# Designing a minibinder for a DUF4384 domain-containing protein

The target is a DUF4384 domain-containing protein from Pseudomonadota, and the sequence may cover just one domain of it.

Target sequence: MEKDDTRRAMSYNAAVEAGLEPRTYEFKNVPEGVWAARLDFKVWSNKSAAGHLRCYFTSHADNSRYLLSAFRPTQPGSRRYSPKDDGIDFSQPGLNGQSFLLEVGRTAKGIVSWIGAEFDEDA

The site is mostly strands, bordered by loops and a little helix, and mixes nonpolar, glycine and charged residues. The binder is a helical protein of 87 residues.

Starting design: MNLEGLSDDEKIDRIKSFILNEPDKLDAAIDEIMAGNPTRAEILAIFSPFRIALVRVADKLSPEKYAEIRKLFRKKLRYYLKKAAAQ

Backbone model:
Amino acid sequence: MEKDDTRRAMSYNAAVEAGLEPRTYEFKNVPEGVWAARLDFKVWSNKSAAGHLRCYFTSHADNSRYLLSAFRPTQPGSRRYSPKDDGIDFSQPGLNGQSFLLEVGRTAKGIVSWIGAEFDEDA
Amino acid sequence: MNLEGLSDDEKIDRIKSFILNEPDKLDAAIDEIMAGNPTRAEILAIFSPFRIALVRVADKLSPEKYAEIRKLFRKKLRYYLKKAAAQ
């Protein structure tokens, strides 16, 4: 099981079986700005041609649970953010439980936009 | 640019205008705001409206200009957090 135990993300069903409660994470009313959070777990979406990683965070400020999606890097000049643009590959093993500074905004149309991530060394 | 006394929404609007009209002055404006040696918590609070404003005007910027300003904001955030942590 060693290769499966080093997997960077799990399936949705595996997260549910582990008791991680992905359905409790808010994905629309995510706070804007710069805030600190612990990465709880990650789920691959295998249903999208673009592919994306669902990253589940607990905010250090109030323990609220938020979902942010990391998409694969797009073409140069794309405004769609990927954490790999900041040198962070959330699919890597060993990141669960670590703290990050997350940068979140909304587009002019009000759509949640993950716009930055950094390791939070002071958490 | 002076953000003192402004609400969060007013700060965002002021920064949006600054990004669109005076982007070359952003670097110095951030340094001026940070001159008071803010704590980590203050630094995060100061940078939040900058990040929000950038996303709000992203579709009015070329991809290259957006990336340039985003990189500037990230560089400044890292610099001031590191400076505050060195205490």

All structures and binding outcomes here are computed, not measured. Each step makes one substitution in the binder and is compared with the best design so far. The starting design has no reliably predicted position on the target.

Step 1. Problem: What does S62D do in a binder loop? Solution: It is predicted to be tolerated, with little change. The loop gains a negative charge, but neither version docks convincingly, and the starting design stays.

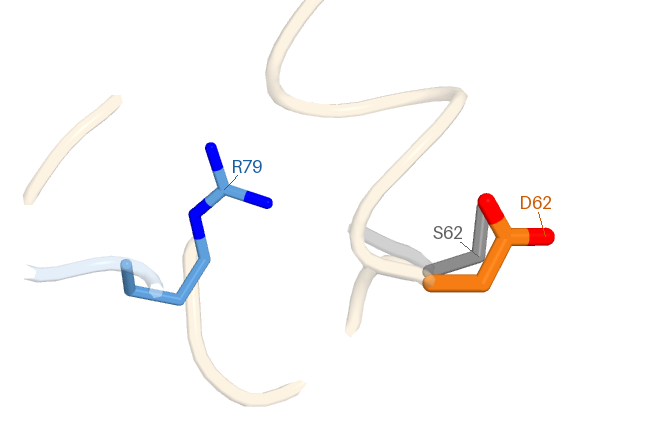
S62D near target R79, with the old side chain gray, the new one orange and target residues blue. Only one of the repeated predictions is pictured each time, with dashes for its possible hydrogen bonds; the text goes by what most predictions agree on, which may be fewer bonds.

Step 2. Problem: How does R56N, in helix 3, fare? Solution: It is predicted to bind worse and is dropped. A long, positive side chain becomes short and neutral. The lost charge may matter, though no dependable pose shows how.

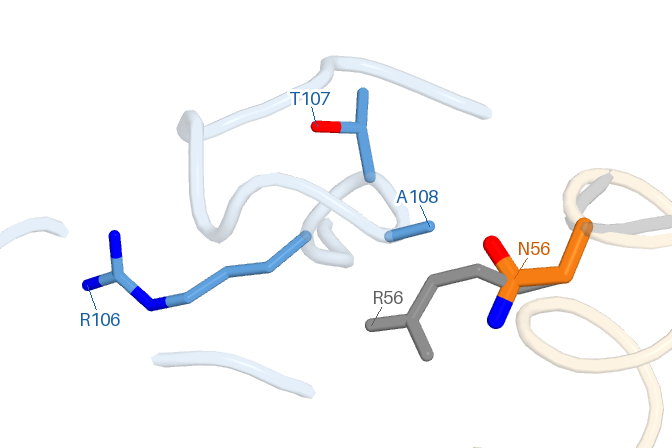
R56N near target R106, T107 and A108, with the old binder laid onto the new pose.

Step 3. Problem: What follows from I52S in helix 3? Solution: Predicted affinity is about the same, and serine is not kept. A branched, nonpolar side chain gives way to a small hydroxyl group, and the binder's placement remains uncertain.

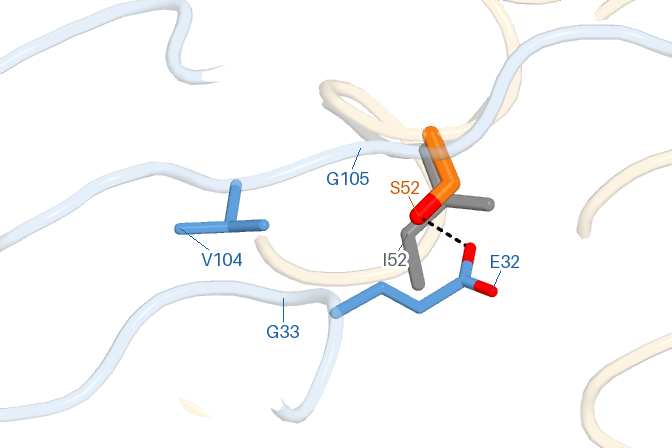
I52S with target E32, G33, V104 and G105.

Step 4. Problem: And I52T at the same position? Solution: It comes out level in the prediction and is also left aside. Threonine keeps isoleucine's branching while adding polarity. With docking unresolved, neither substitution says much about what this position needs.

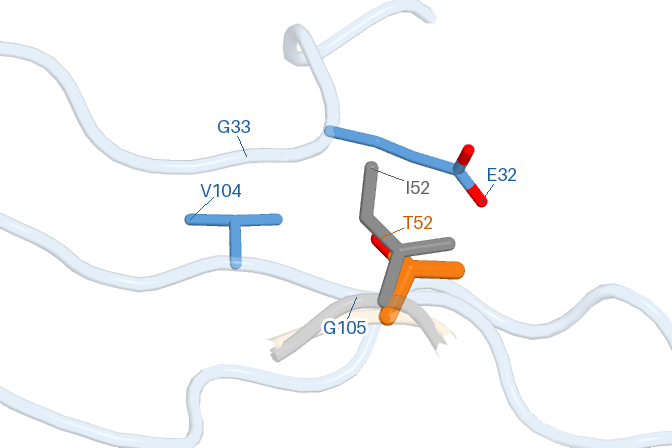
I52T with target E32, G33, V104 and G105.

Step 5. Problem: What is the effect of R40H in helix 3? Solution: It is predicted to be damaging, so arginine stays. Histidine is shorter and mostly uncharged at neutral pH, but there are no trustworthy contacts to explain the loss.

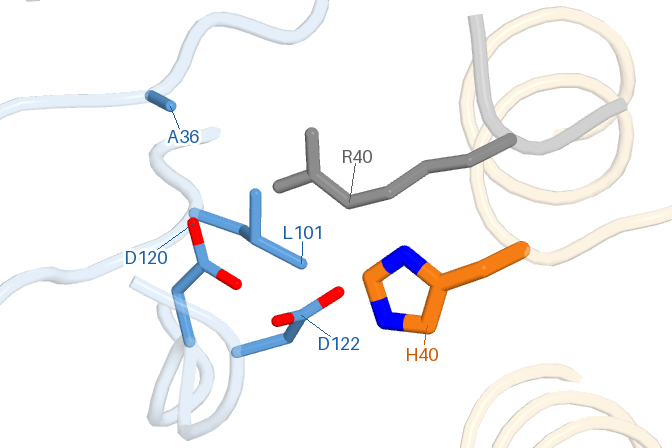
R40H with target A36, L101, D120 and D122.

Step 6. Problem: What happens when R56E reverses a charge in helix 3? Solution: The design comes out behind in the prediction and is discarded. Both replacements of R56 remove a positive charge, which suggests that it is useful here, although neither gives a settled pose.

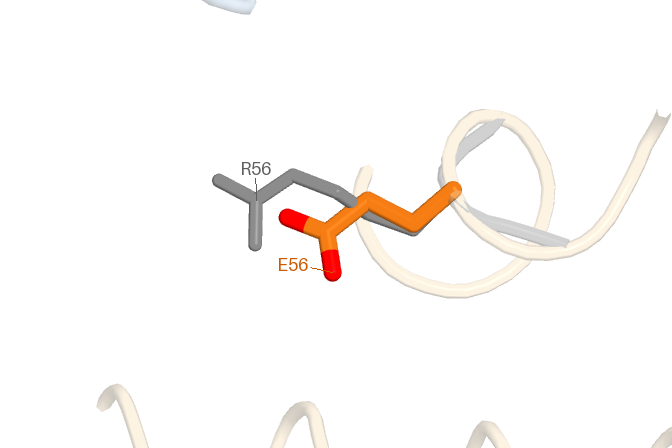
R56E, with the old binder laid onto the new pose and no target residue close enough to draw.

Step 7. Problem: How does L81A affect the design? Solution: Predicted affinity is lower, and leucine is retained. Alanine removes nonpolar bulk from helix 4. That could weaken the binder's own packing or its fit to the target, and the uncertain docking cannot distinguish the two.

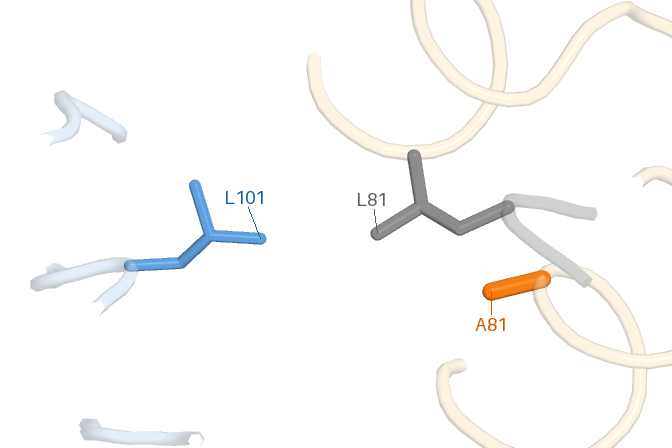
L81A with target L101.

Step 8. Problem: What does A85E do near the end of helix 4? Solution: It is predicted to bind worse and is not adopted. A larger, negative side chain may sit poorly against a site with many acidic residues, though no firm pose supports that inference.

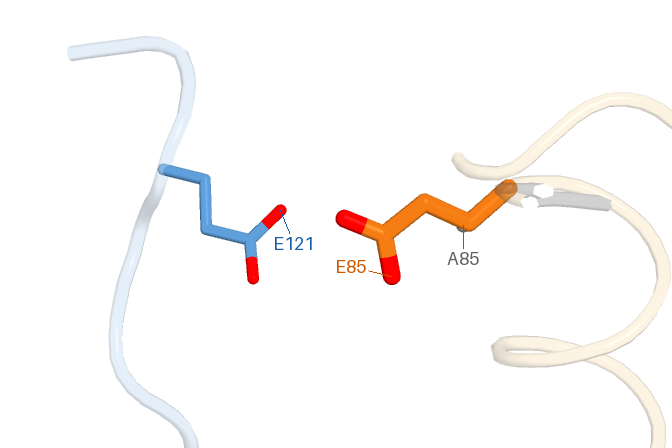
A85E near target E121, with the old binder laid onto the new pose.

Step 9. Problem: What comes of R74L in helix 4? Solution: It falls behind in the prediction, so arginine remains. Leucine removes the charge and brings a branched, nonpolar group. The binder is still not reliably placed, leaving the cause open.

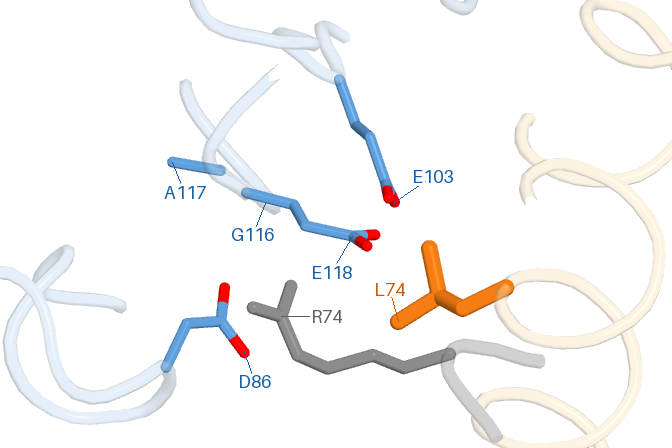
R74L with target D86, E103, G116, A117 and E118.

Step 10. Problem: How does R78H, a turn further along, compare? Solution: It is predicted to be tolerated, without real gain, and is not carried forward. Histidine gives up reach and most of the charge, but neither complex is certain enough to interpret.

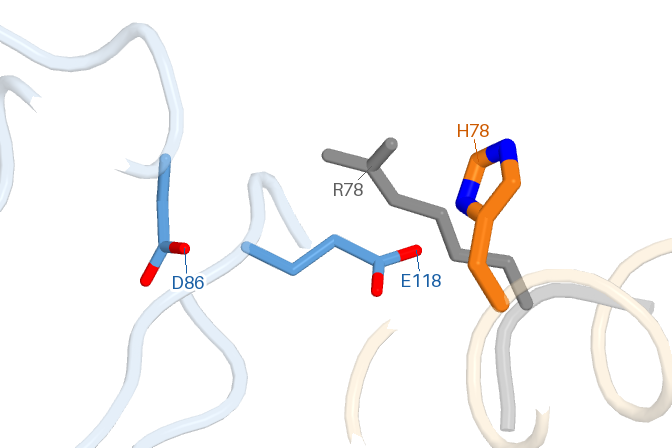
R78H with target D86 and E118.

Step 11. Problem: What does R40L bring to helix 3? Solution: Predicted affinity is lower, and the substitution is dropped. Leucine can form neither salt bridges nor side-chain hydrogen bonds, and the binder again finds no convincing position.

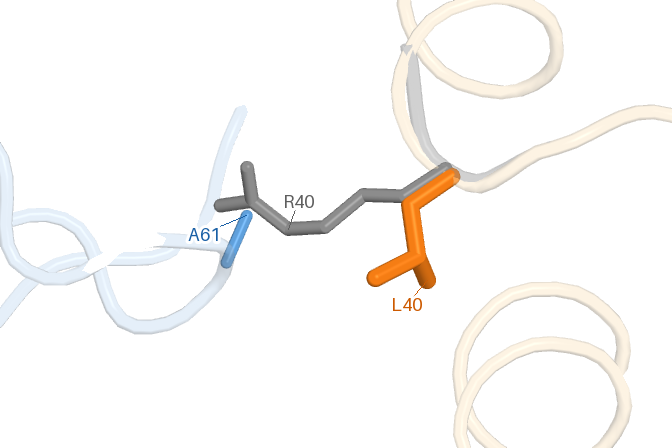
R40L near target A61, with the old binder laid onto the new pose.

Step 12. Problem: What about R40Y? Solution: This is predicted to be damaging and is set aside. Tyrosine offers a ring and a hydroxyl but, like histidine and leucine, lacks a steady positive charge. That shared loss is a plausible cause, with no reliable contacts to confirm it.

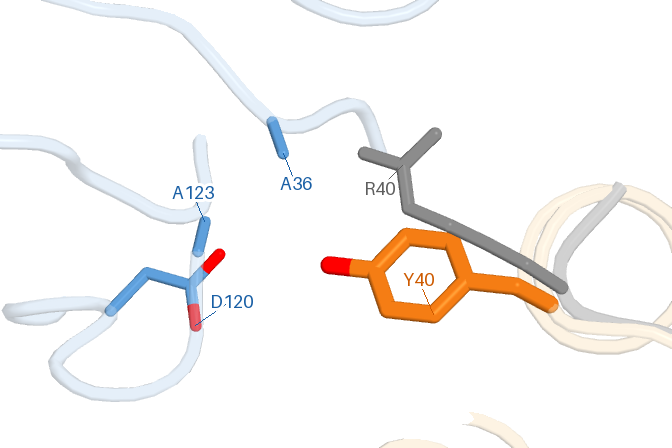
R40Y near target A36, D120 and A123, with the old binder laid onto the new pose.

Step 13. Problem: How does R40K fare at this position? Solution: It is predicted to bind better and becomes the best design so far. The binder now docks with confidence, and K40 forms a salt bridge with target D120. Lysine is the only replacement tried here that stays positive, which suits this acidic loop. Arginine is positive too, so lysine's slimmer, flexible tip probably also matters.

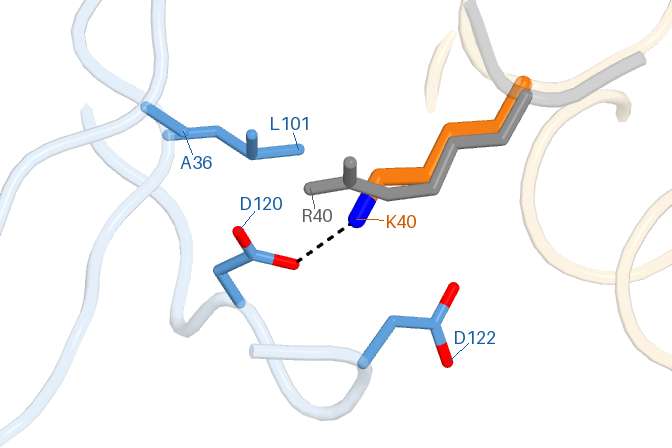
R40K with target A36, L101, D120 and D122.

Step 14. Problem: What does A35S do in helix 2? Solution: Predicted affinity is essentially unchanged, and alanine stays. Neither side chain touches the target consistently, which probably explains the indifference. Elsewhere, binder R51 stops packing against target I115, at no evident cost.

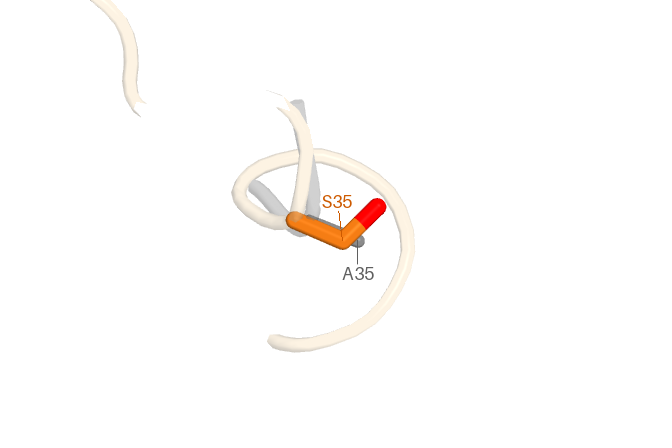
A35S, with no target residue close enough to draw.

Step 15. Problem: What is the effect of Y66D in helix 4? Solution: It comes out even in the prediction and is not kept. Tyrosine only grazes target I115, and aspartate only grazes target K84. Binder R51 and R70 gain salt bridges to target D85, against which R70 also packs. In exchange, R70 loses its bridge to target D86 and its packing on target Y81, and binder R56 loses a hydrogen bond to the backbone of target R106. These changes appear to cancel.

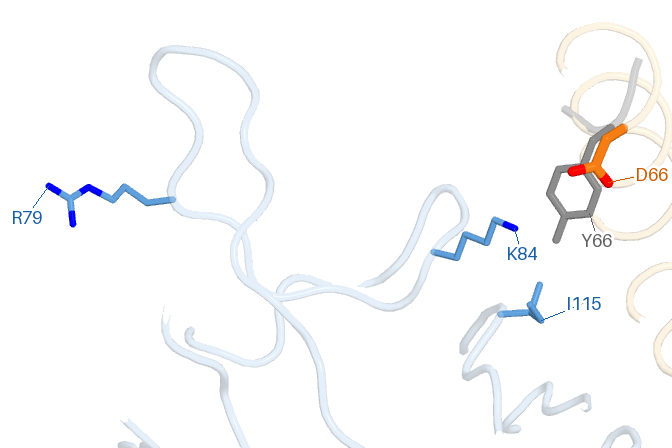
Y66D with target R79, K84 and I115.

Step 16. Problem: What happens with R74A in helix 4? Solution: It comes out ahead in the prediction and joins R40K in the best design so far. Arginine makes salt bridges with target D86 and E118, packs against D86, and hydrogen-bonds to the backbones of target D86 and A117. Alanine merely brushes D86, but binder L77 now packs against target E103, and binder R78 hydrogen-bonds to the backbone of D86. A small side chain may let these neighbours settle against the target. That would also fit the predicted loss with the bulkier leucine, although R74L was tested without K40.

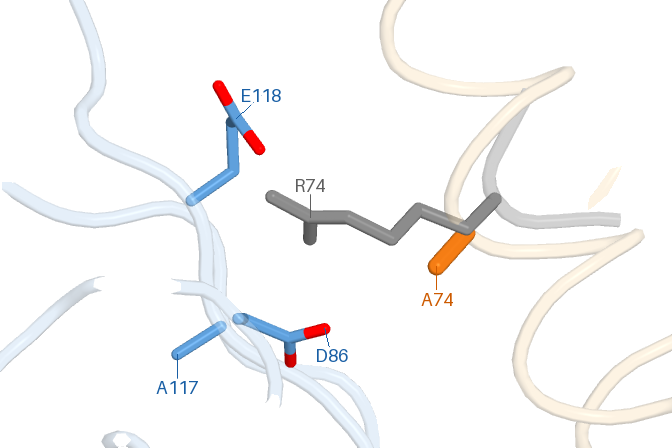
R74A with target D86, A117 and E118.

Step 17. Problem: What does V55F do in helix 3? Solution: It is predicted to bind far better and is added to the best design so far. Valine packs against target G105, R106, T107 and I115, and phenylalanine keeps these contacts except that S113 replaces T107. Glycine has no side chain, so the strand surface at G105 plausibly suits a broad, flat ring, with I115 as a nonpolar neighbour. Binder R51 also gains packing on target V34, binder R70 a salt bridge to target E103, and binder A85 packing on target D122. Binder K40 loses its packing and salt bridge with D122, and binder L44 its packing on target L101.

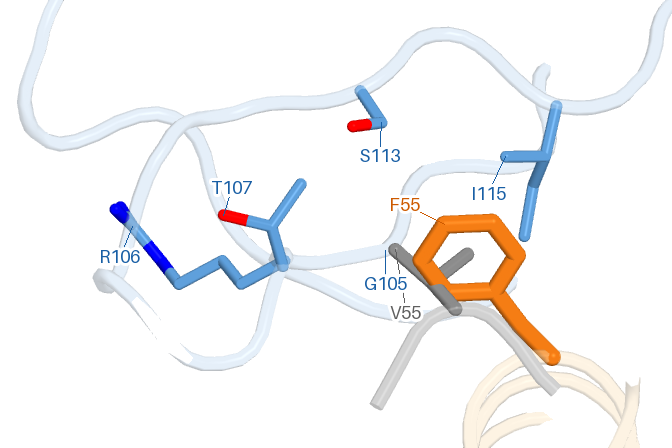
V55F with target G105, R106, T107, S113 and I115.

Step 18. Problem: How does F55E compare at the same position? Solution: Predicted affinity is far lower, so phenylalanine stays. Glutamate still packs against target G105, S113 and I115, and adds a hydrogen bond to S113 and a salt bridge to target K84, but it loses the packing on R106 and the pose shifts. Binder K40 bridges to target D122 again, and both K40 and binder L44 pack on target L101. Binder R51 loses its packing on target V34 and E103 and its hydrogen bond to the backbone of I115. The new polar contacts apparently cannot replace a nonpolar ring covering this patch.

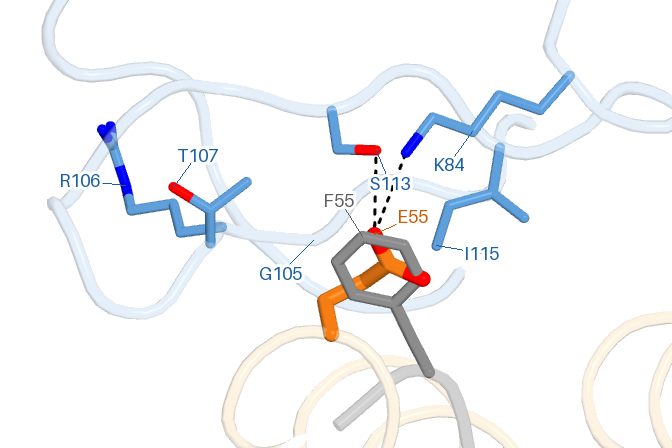
F55E with target K84, G105, R106, T107, S113 and I115.

The best design overall carries R40K, R74A and V55F. It is predicted to bind far better than the starting design, with a confidently modelled interface.

Final design: MNLEGLSDDEKIDRIKSFILNEPDKLDAAIDEIMAGNPTKAEILAIFSPFRIALFRVADKLSPEKYAEIRKLFAKKLRYYLKKAAAQ

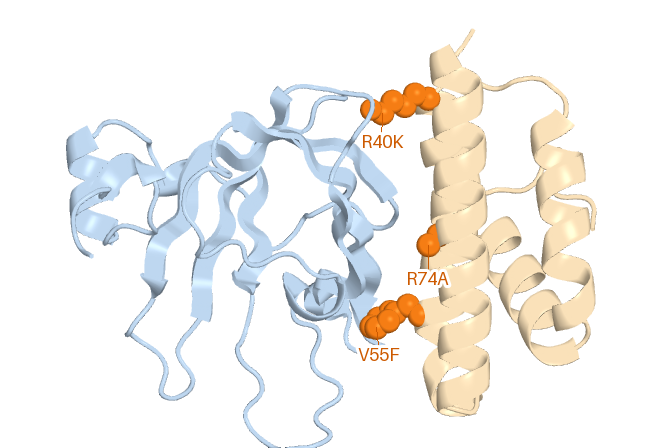
The whole final complex, with the target pale blue, the binder pale orange and side chains that differ from the start as orange spheres.

The predictions favor a binder that covers the target's strands with helix 3 and meets the surrounding acidic residues with positive side chains. Binder position 55 does best with an aromatic ring, lying on target G105, R106, S113 and I115. Nearby, binder R51 packs on target V34, E103 and I115, bridges to E103 and hydrogen-bonds to the backbone of I115. Binder S48 packs on target G33 and hydrogen-bonds to the backbone of V34, while binder I52 rests on target E32 and G33.

Around this patch, the modelled salt bridges join binder K40 to target D120, binder R56 to target E32, binder R70 to target D86 and E103, binder R78 to target E118, and binder K82 to target E121. Of these positions, the evidence is clearest for lysine at 40 and arginine at 56. Positive charge is not favored everywhere, since binder position 74 does best with a small alanine.

The predictions argue most strongly against glutamate at binder position 55. From steps with uncertain docking, they also discourage removing the positive charge at 40 or 56, placing leucine at 74, shrinking L81 to alanine, and putting glutamate at 85, where the final alanine packs against target D122.